# A nanobody against a DUF2493 protein from Paenibacillus

The target was a DUF2493 domain-containing protein from Paenibacillus, possibly represented here by a single domain.

Target sequence: MTTIAIFGSRHYPKLNLVVEYVKSLSDDTIVISRGTRGVDHVAHVTAHFRGLLSRQFPAKYNENGNSAIYLSNVQVVSEAEMLVAFWDGKSTGTLQTIEVGYQHEKPVTIYGPDGEILENPLLT

Starting nanobody: DVQLVESGGGLVQPGGSLRLSCAASESIFRGYSMAWYRQGPGEQRELVAVIFYRGGTYYADSVKGRFTISRDNAKNMVYLLMSNLRPEDTAVYYCNRVGYDPWGQGTQVTVSS

Co-folded model of the target and the binder:
Amino acid sequence: MTTIAIFGSRHYPKLNLVVEYVKSLSDDTIVISRGTRGVDHVAHVTAHFRGLLSRQFPAKYNENGNSAIYLSNVQVVSEAEMLVAFWDGKSTGTLQTIEVGYQHEKPVTIYGPDGEILENPLLT
Amino acid sequence: DVQLVESGGGLVQPGGSLRLSCAASESIFRGYSMAWYRQGPGEQRELVAVIFYRGGTYYADSVKGRFTISRDNAKNMVYLLMSNLRPEDTAVYYCNRVGYDPWGQGTQVTVSS
Repeated sequence: MTTIAIFGSRHYPKLNLVVEYVKSLSDDTIVISRGTRGVDHVAHVTAHFRGLLSRQFPAKYNENGNSAIYLSNVQVVSEAEMLVAFWDGKSTGTLQTIEVGYQHEKPVTIYGPDGEILENPLLT
Repeated sequence: DVQLVESGGGLVQPGGSLRLSCAASESIFRGYSMAWYRQGPGEQRELVAVIFYRGGTYYADSVKGRFTISRDNAKNMVYLLMSNLRPEDTAVYYCNRVGYDPWGQGTQVTVSS
């Protein structure tokens, strides 16, 4: 079983790319997301359509207050073996999750708003 | 406590060039993607360019092809080379790690005919 965090911008312009990415995953993949709208939701729904296990770690503002977003990011990043981000070129929340990934030394792939690869974990 | 120092701004004519520099403390710089933001008069701060931890870059549409972000990890430095400057590039420019405090004082860029 391989655990992949898939997350991104609420208003990512090409959500079909997220669908195609999840459809390309091996059958033994577990999908993890932060549970937000947009990329995270599409990844979760597509994983379920494919019959993959999918888990969400949403921010719990009532329980964690000001730390809710950071703790959600830490849960997602800690559970994942690799991160795949779909970023609209604007959103800060997606960048924050990416940065938690770097701090936890996880491989991070970043897709830009046109589907271009902005970061590849095999490059220096 | 000053952990970010932007420099290199100034007054230039349209079409001119400037190179901005950002000195960051290791605690801000290490292990982070870095970005340049700008804030024009009466405007919200907007993202201009990002350089990701492993070297990938992204530019706002308004500056793509004219601006180049780079970093020197050994010196904890980030740079923004600005070419073909336009009056609408007039702003205070800030460098920062993406979306986190603290912010520096910024460096003023004024493009005036």

The site combined a helical face, from Thr92 to Gln103, with the strand residues Trp87 and Ile110 and nearby loops bearing Gly89, Pro113, Leu118 and Glu119. The binder, numbered sequentially rather than by an antibody scheme, met it with all three CDR loops and some framework.

All structures and effects came from computation, with interfaces scored rather than tested experimentally. Each variant was compared with the template, the best design up to that point.

## The hydrophobic patch and the helical face

Phe52Trp in CDR2, together with Tyr100Phe in CDR3, scored above the starting design. The larger ring at 52 kept the target's Trp87, Leu95, Ile110 and Glu119, and exchanged Leu118 for Ile98. Phe100 lay against the target's Glu99 as well as Gln96. Binder Tyr37 gained a hydrogen bond to the target's Thr92, while CDR2 lost backbone hydrogen bonds to the target's Glu119. Better nonpolar burial may have contributed, but the replacements were not separated. Both entered the template.

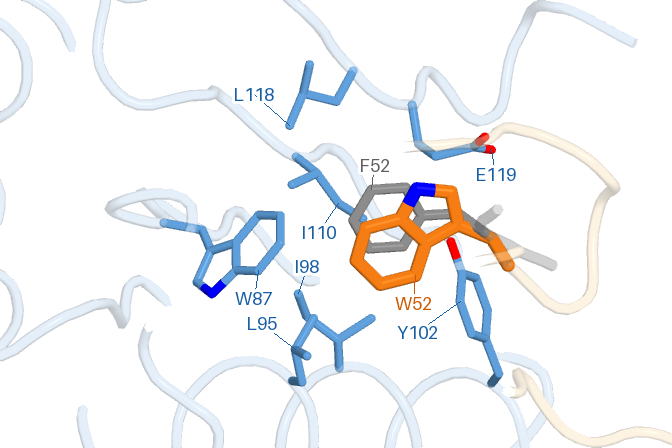
Phe52Trp near the target's Trp87, Leu95 and Ile98, with the old side chain gray, the new one orange and target residues blue. The close-ups each come from a single predicted structure, whose polar contacts are dashed; a bond that most other predictions lack is treated as absent in the text.

Val50Met, in CDR2, scored far below the template. Valine had only grazed the target's Trp87, whereas methionine reached its Leu95. The added contact did not explain the decline, although a long side chain may have crowded this space.

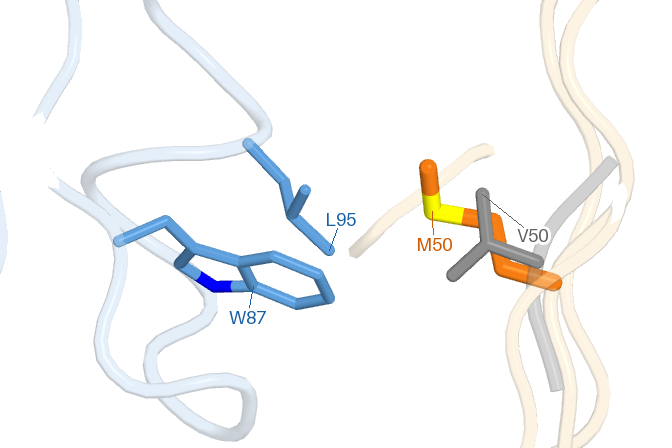
Val50Met beside the target's Trp87 and Leu95.

Gly56Asn in CDR2 with Phe100Arg was inferior by the score. Asparagine replaced glycine's backbone hydrogen bond to the target's Glu119 with one from its side chain. Arginine merely brushed the target's Tyr70 and Gln96, giving up the ring's packing, and binder Gly99 lost its backbone hydrogen bond to Gln96. The loosened CDR3 was a plausible cause.

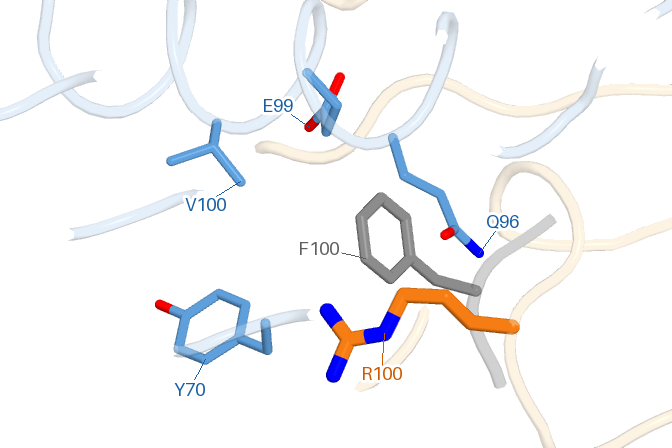
Phe100Arg with the target's Tyr70, Gln96, Glu99 and Val100.

Tyr53Val, in CDR2, was superior by the score and was carried forward. Both side chains rested on the target's Tyr102, so a large ring was unnecessary for that contact. Binder Trp52 also gained contact with the target's Leu118, suggesting that the smaller neighbor let the loop settle more closely.

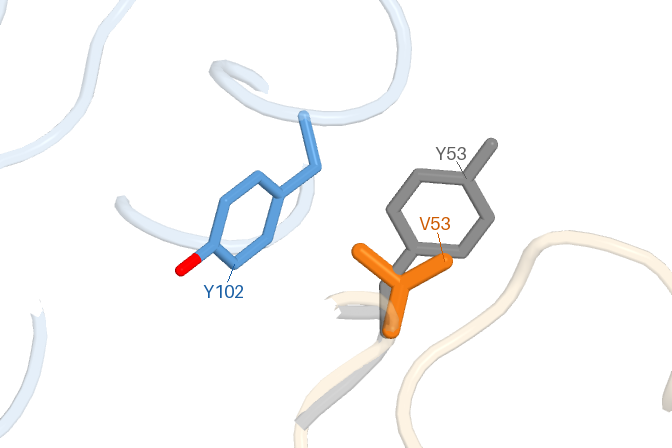
Tyr53Val against the target's Tyr102.

## The loop backbones and the aromatic contacts

Tyr32Val in CDR1 with Gly99Glu in CDR3 scored far below the template. No reliable arrangement of the complex emerged. Previously, the tyrosine had leaned on the target's Gln103 and the glycine backbone had hydrogen-bonded to its Gln96. A new carboxylate near the target's own Glu99 could have been repelled, though the shortened residue 32 might also have mattered.

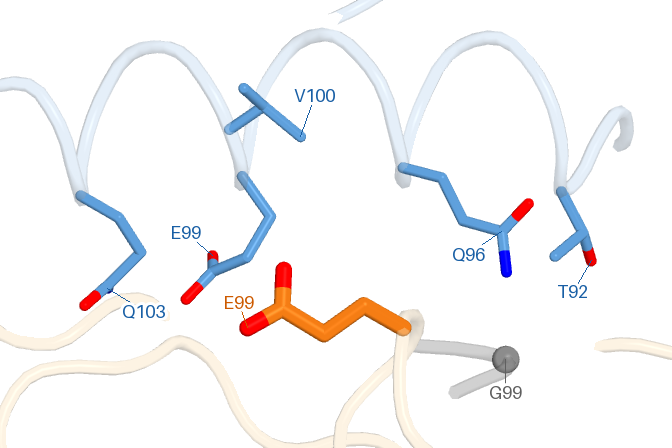
Gly99Glu, laid onto the earlier design's pose, near the target's Gln96 and Glu99.

Gly56Pro with Gly99Ser was inferior by the score. Proline, like the glycine before it, made only marginal contact near the target's Glu119. Serine lost the backbone hydrogen bond to the target's Gln96 and found no stable partner, and the bond from binder Tyr37 to target Thr92 disappeared. Glycine permits backbone shapes that other residues resist, so either replacement could have strained its loop.

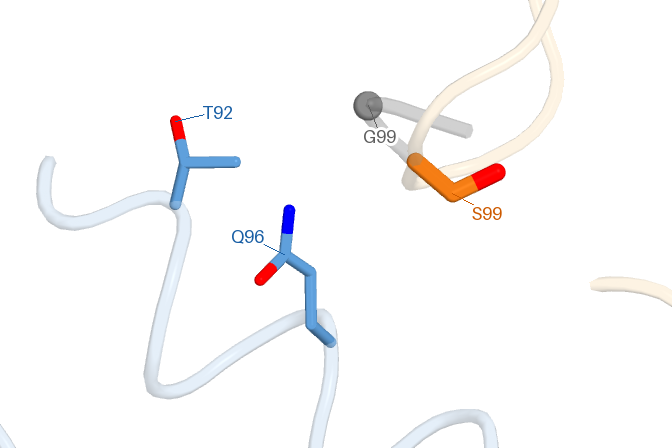
Gly99Ser near the target's Thr92 and Gln96.

Phe100Leu alone scored far below the template. The ring had spanned the target's Tyr70, Gln96 and Glu99, whereas leucine kept only Gln96. In the binder's framework, Tyr37 lost the target's Thr92 and Leu47 lost its Leu95. Hydrophobicity alone apparently did not suffice, and a broad, flat face seemed better suited to lying across the helix.

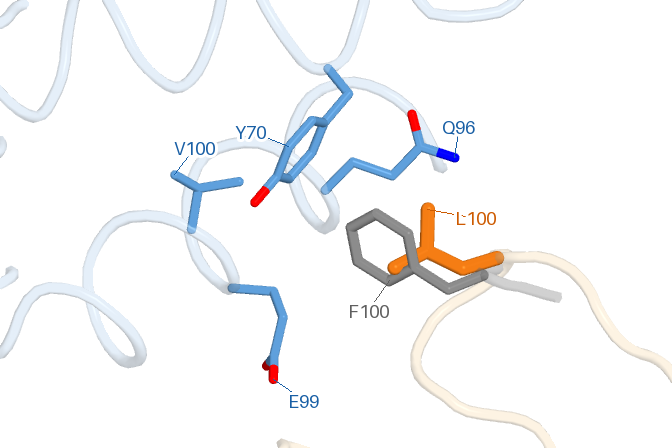
Phe100Leu with the target's Tyr70, Gln96, Glu99 and Val100.

Trp52Asn with Tyr58Met, both in CDR2, was greatly inferior by the score. The binder could not be placed with confidence. Trp52 had covered the hydrophobic patch around the target's Leu95 and Ile110, and Tyr58 had lain over its Trp87, Gly89, Pro113 and Leu118. Removing both rings probably sacrificed too much buried surface, in unknown shares.

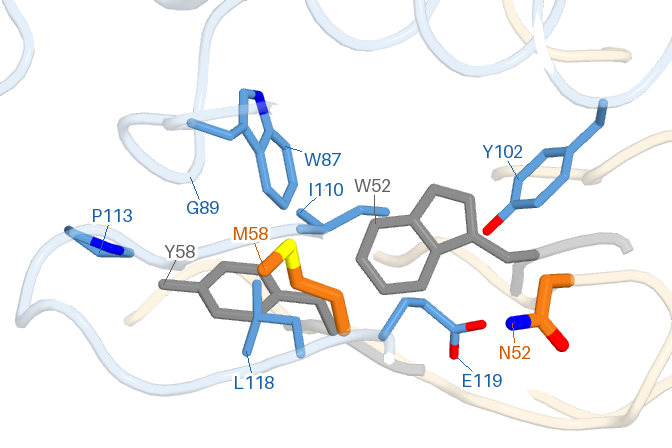
Trp52Asn and Tyr58Met, laid onto the earlier design's pose, near the target's Trp87, Ile110, Pro113 and Leu118.

Tyr58His scored below the template. Histidine kept the target's Trp87 and Gly89 but not Pro113 or Leu118, and binder Trp52 lost the target's Leu118 and Glu119. The smaller, more polar ring seemed to cover only part of this ledge.

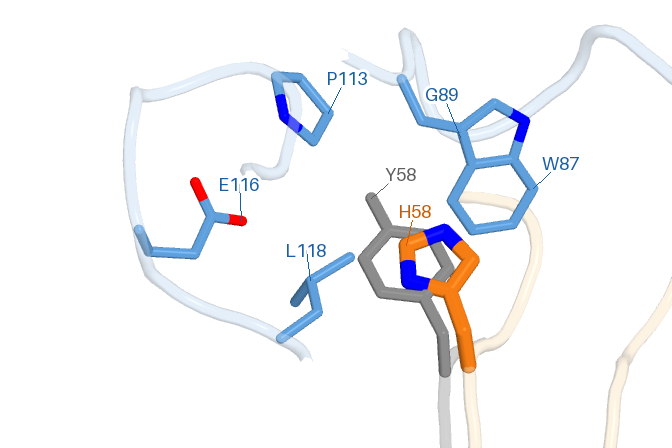
Tyr58His with the target's Trp87, Gly89, Pro113 and Leu118.

Val53Arg with Phe100Leu was far inferior by the score. Arginine retained valine's contact with the target's Tyr102, hydrogen-bonded to its backbone and formed a salt bridge with the target's Glu105. Leucine again held only the target's Gln96. Since Phe100Leu alone had caused a large decline, the new polar contacts evidently failed to compensate, but arginine itself could not be judged harmful.

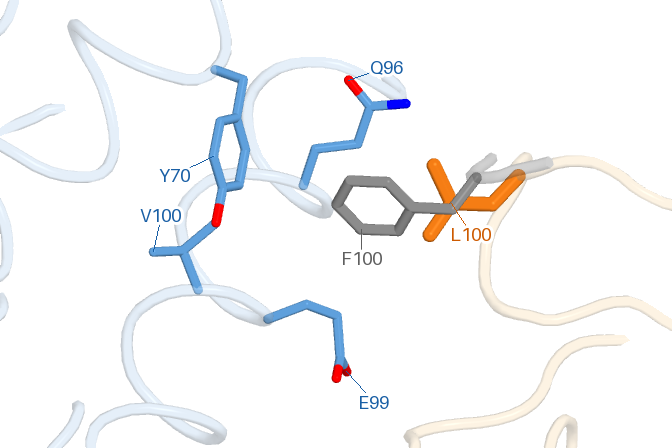
Phe100Leu among the target's Tyr70, Gln96, Glu99 and Val100.

Trp52Phe with Arg54Lys, also in CDR2, scored below the template. Phenylalanine kept most of the patch but lost the target's Tyr102. Arginine had touched that tyrosine too and hydrogen-bonded to the backbone of the target's Leu123, whereas Lys54 engaged the target's Glu119 instead. These chemically conservative replacements may have lacked the reach of the originals, though neither was isolated.

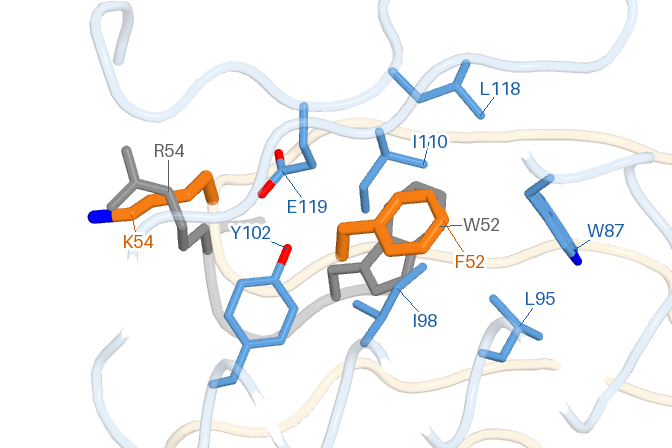
Trp52Phe with the target's Trp87, Leu95, Tyr102 and Ile110.

Val98Ile, in CDR3, scored far below the template. Isoleucine kept the contact with the target's Glu99 and added its Leu95, while binder Trp52 lost the target's Glu119. These modest changes did not account for so large an effect, although the extra carbon may have overfilled a tight space.

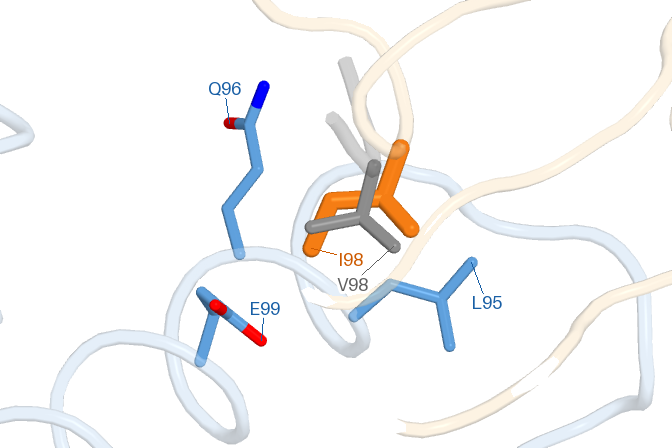
Val98Ile beside the target's Leu95, Gln96 and Glu99.

Gly31His in CDR1 with Trp52Asn was greatly inferior by the score. The predicted placement was again uncertain. Gly31 had hydrogen-bonded through its backbone to the target's Gln103, and Trp52 had filled the hydrophobic patch. Both variants carrying Asn52 lost a defined pose, suggesting that a small amide was a poor substitute, although it was never tried alone.

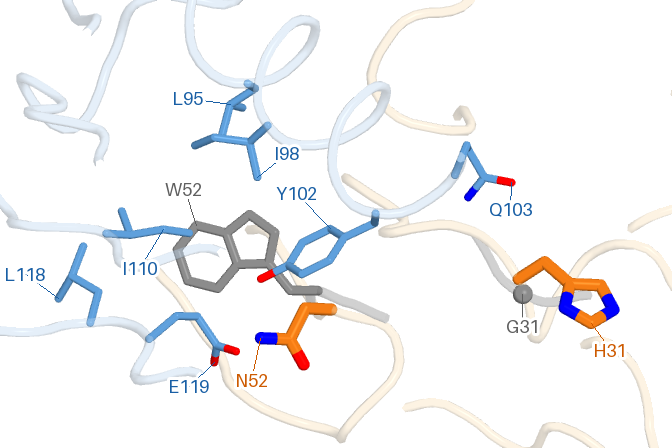
Trp52Asn and Gly31His, laid onto the earlier design's pose, near the target's Leu95, Gln103 and Ile110.

## The polar rim and the adjoining loops

Tyr32Phe scored about level with the template and was not adopted. Phenylalanine preserved the contact with the target's Gln103 and added its Glu99. The hydroxyl, which had made no hydrogen bond to the target in this template, appeared dispensable.

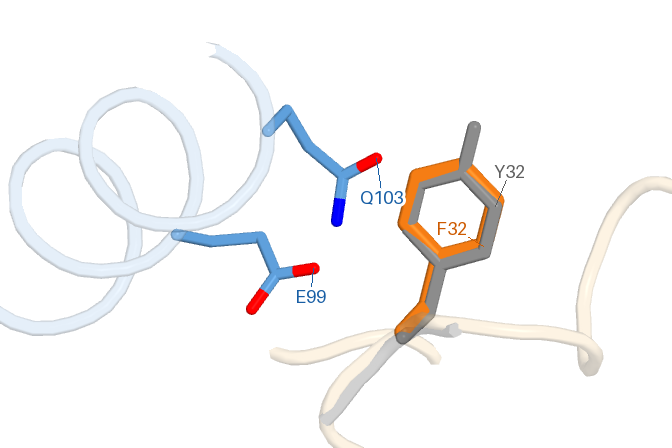
Tyr32Phe next to the target's Glu99 and Gln103.

Tyr32Arg with Gly56Gln scored above the template, and both replacements were retained. Arginine lay against the target's Gln103, as tyrosine had, and also hydrogen-bonded to it. Gln56 only skimmed the target's Leu118 and Glu119, while Glu119 gained contact with binder Arg54 and lost it with Trp52. A long hydrogen-bond donor plausibly suited the polar rim, but the credit could not be divided.

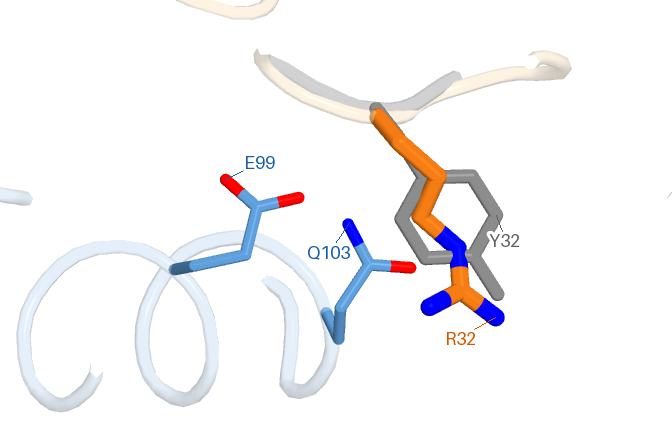
Tyr32Arg next to the target's Glu99 and Gln103.

Ser33Gly in CDR1 with Gln56Leu was far inferior by the score. Glycine kept the backbone hydrogen bond to the target's Glu99 but lacked serine's side-chain bond, and binder Gly31 and Arg32 lost their hydrogen bonds to the target's Gln103. Leucine, like glutamine, made only glancing contacts. The disrupted CDR1 network was the likelier explanation, without excluding an effect of leucine.

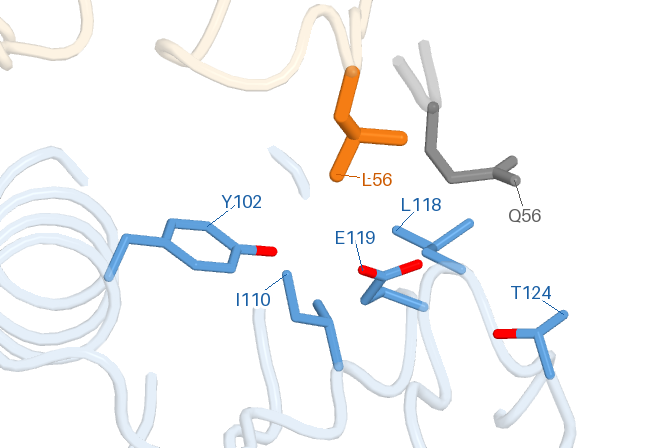
Gln56Leu near the target's Ile110, Leu118 and Glu119.

Tyr58Asp scored far below the template. No dependable pose remained. Tyrosine had covered the target's Trp87, Gly89 and Leu118. A short carboxylate would cover little of that nonpolar surface and would sit near the target's Glu116, which may explain why it fared worse than histidine had.

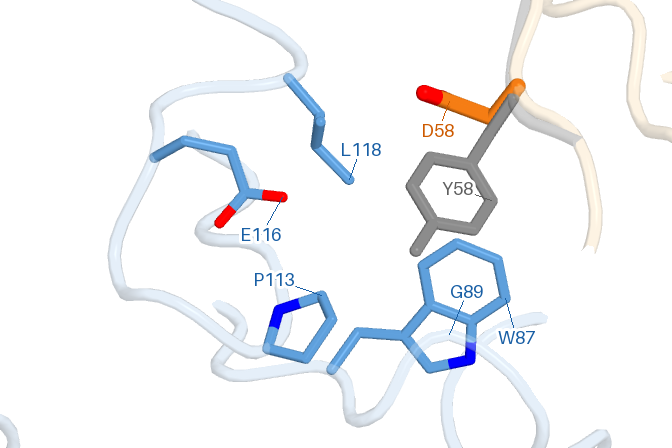
Tyr58Asp, laid onto the earlier design's pose, near the target's Trp87, Glu116 and Leu118.

## The interface as a whole

The best design carried Tyr32Arg, Phe52Trp, Tyr53Val, Gly56Gln and Tyr100Phe. It scored far above the starting nanobody, and its interface was predicted with confidence.

Final nanobody: DVQLVESGGGLVQPGGSLRLSCAASESIFRGRSMAWYRQGPGEQRELVAVIWVRGQTYYADSVKGRFTISRDNAKNMVYLLMSNLRPEDTAVYYCNRVGFDPWGQGTQVTVSS

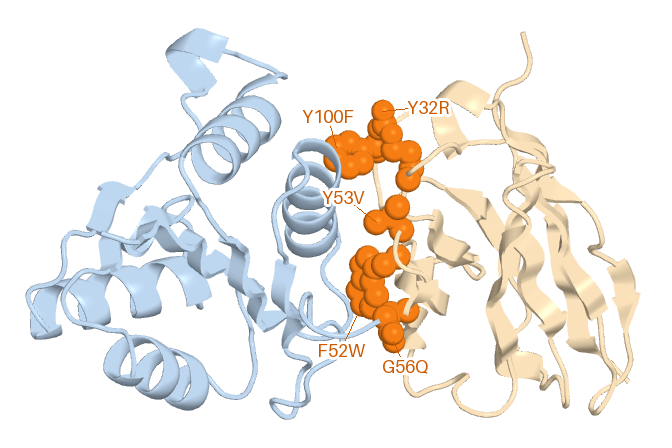
The final complex, with the target pale blue, the binder pale orange and side chains that differ from the start as orange spheres.

The predictions favored three aromatic residues on the binder: Trp52 on the target's patch of Trp87, Leu95, Tyr102, Ile110 and Leu118; Tyr58 over its Trp87, Gly89 and Leu118; and Phe100 across its Gln96 and Glu99. Compact valines suited binder positions 50, 53 and 98.

Around this core, the favored design used hydrogen bonds, from binder Gly31 and Arg32 to the target's Gln103, Ser33 to Glu99, Gly99 to Gln96 and Tyr37 to Thr92. Binder Arg54 formed a salt bridge with the target's Glu119 and bonded to the backbone of Asn120 and Leu123. Position 56 made little direct contact.

The clearest changes to avoid, by prediction, were a smaller or acidic residue at binder position 58, leucine at 100, and added bulk at 50 or 98. Paired replacements also argued, less firmly, against shrinking Trp52 or replacing Ser33 or Gly99.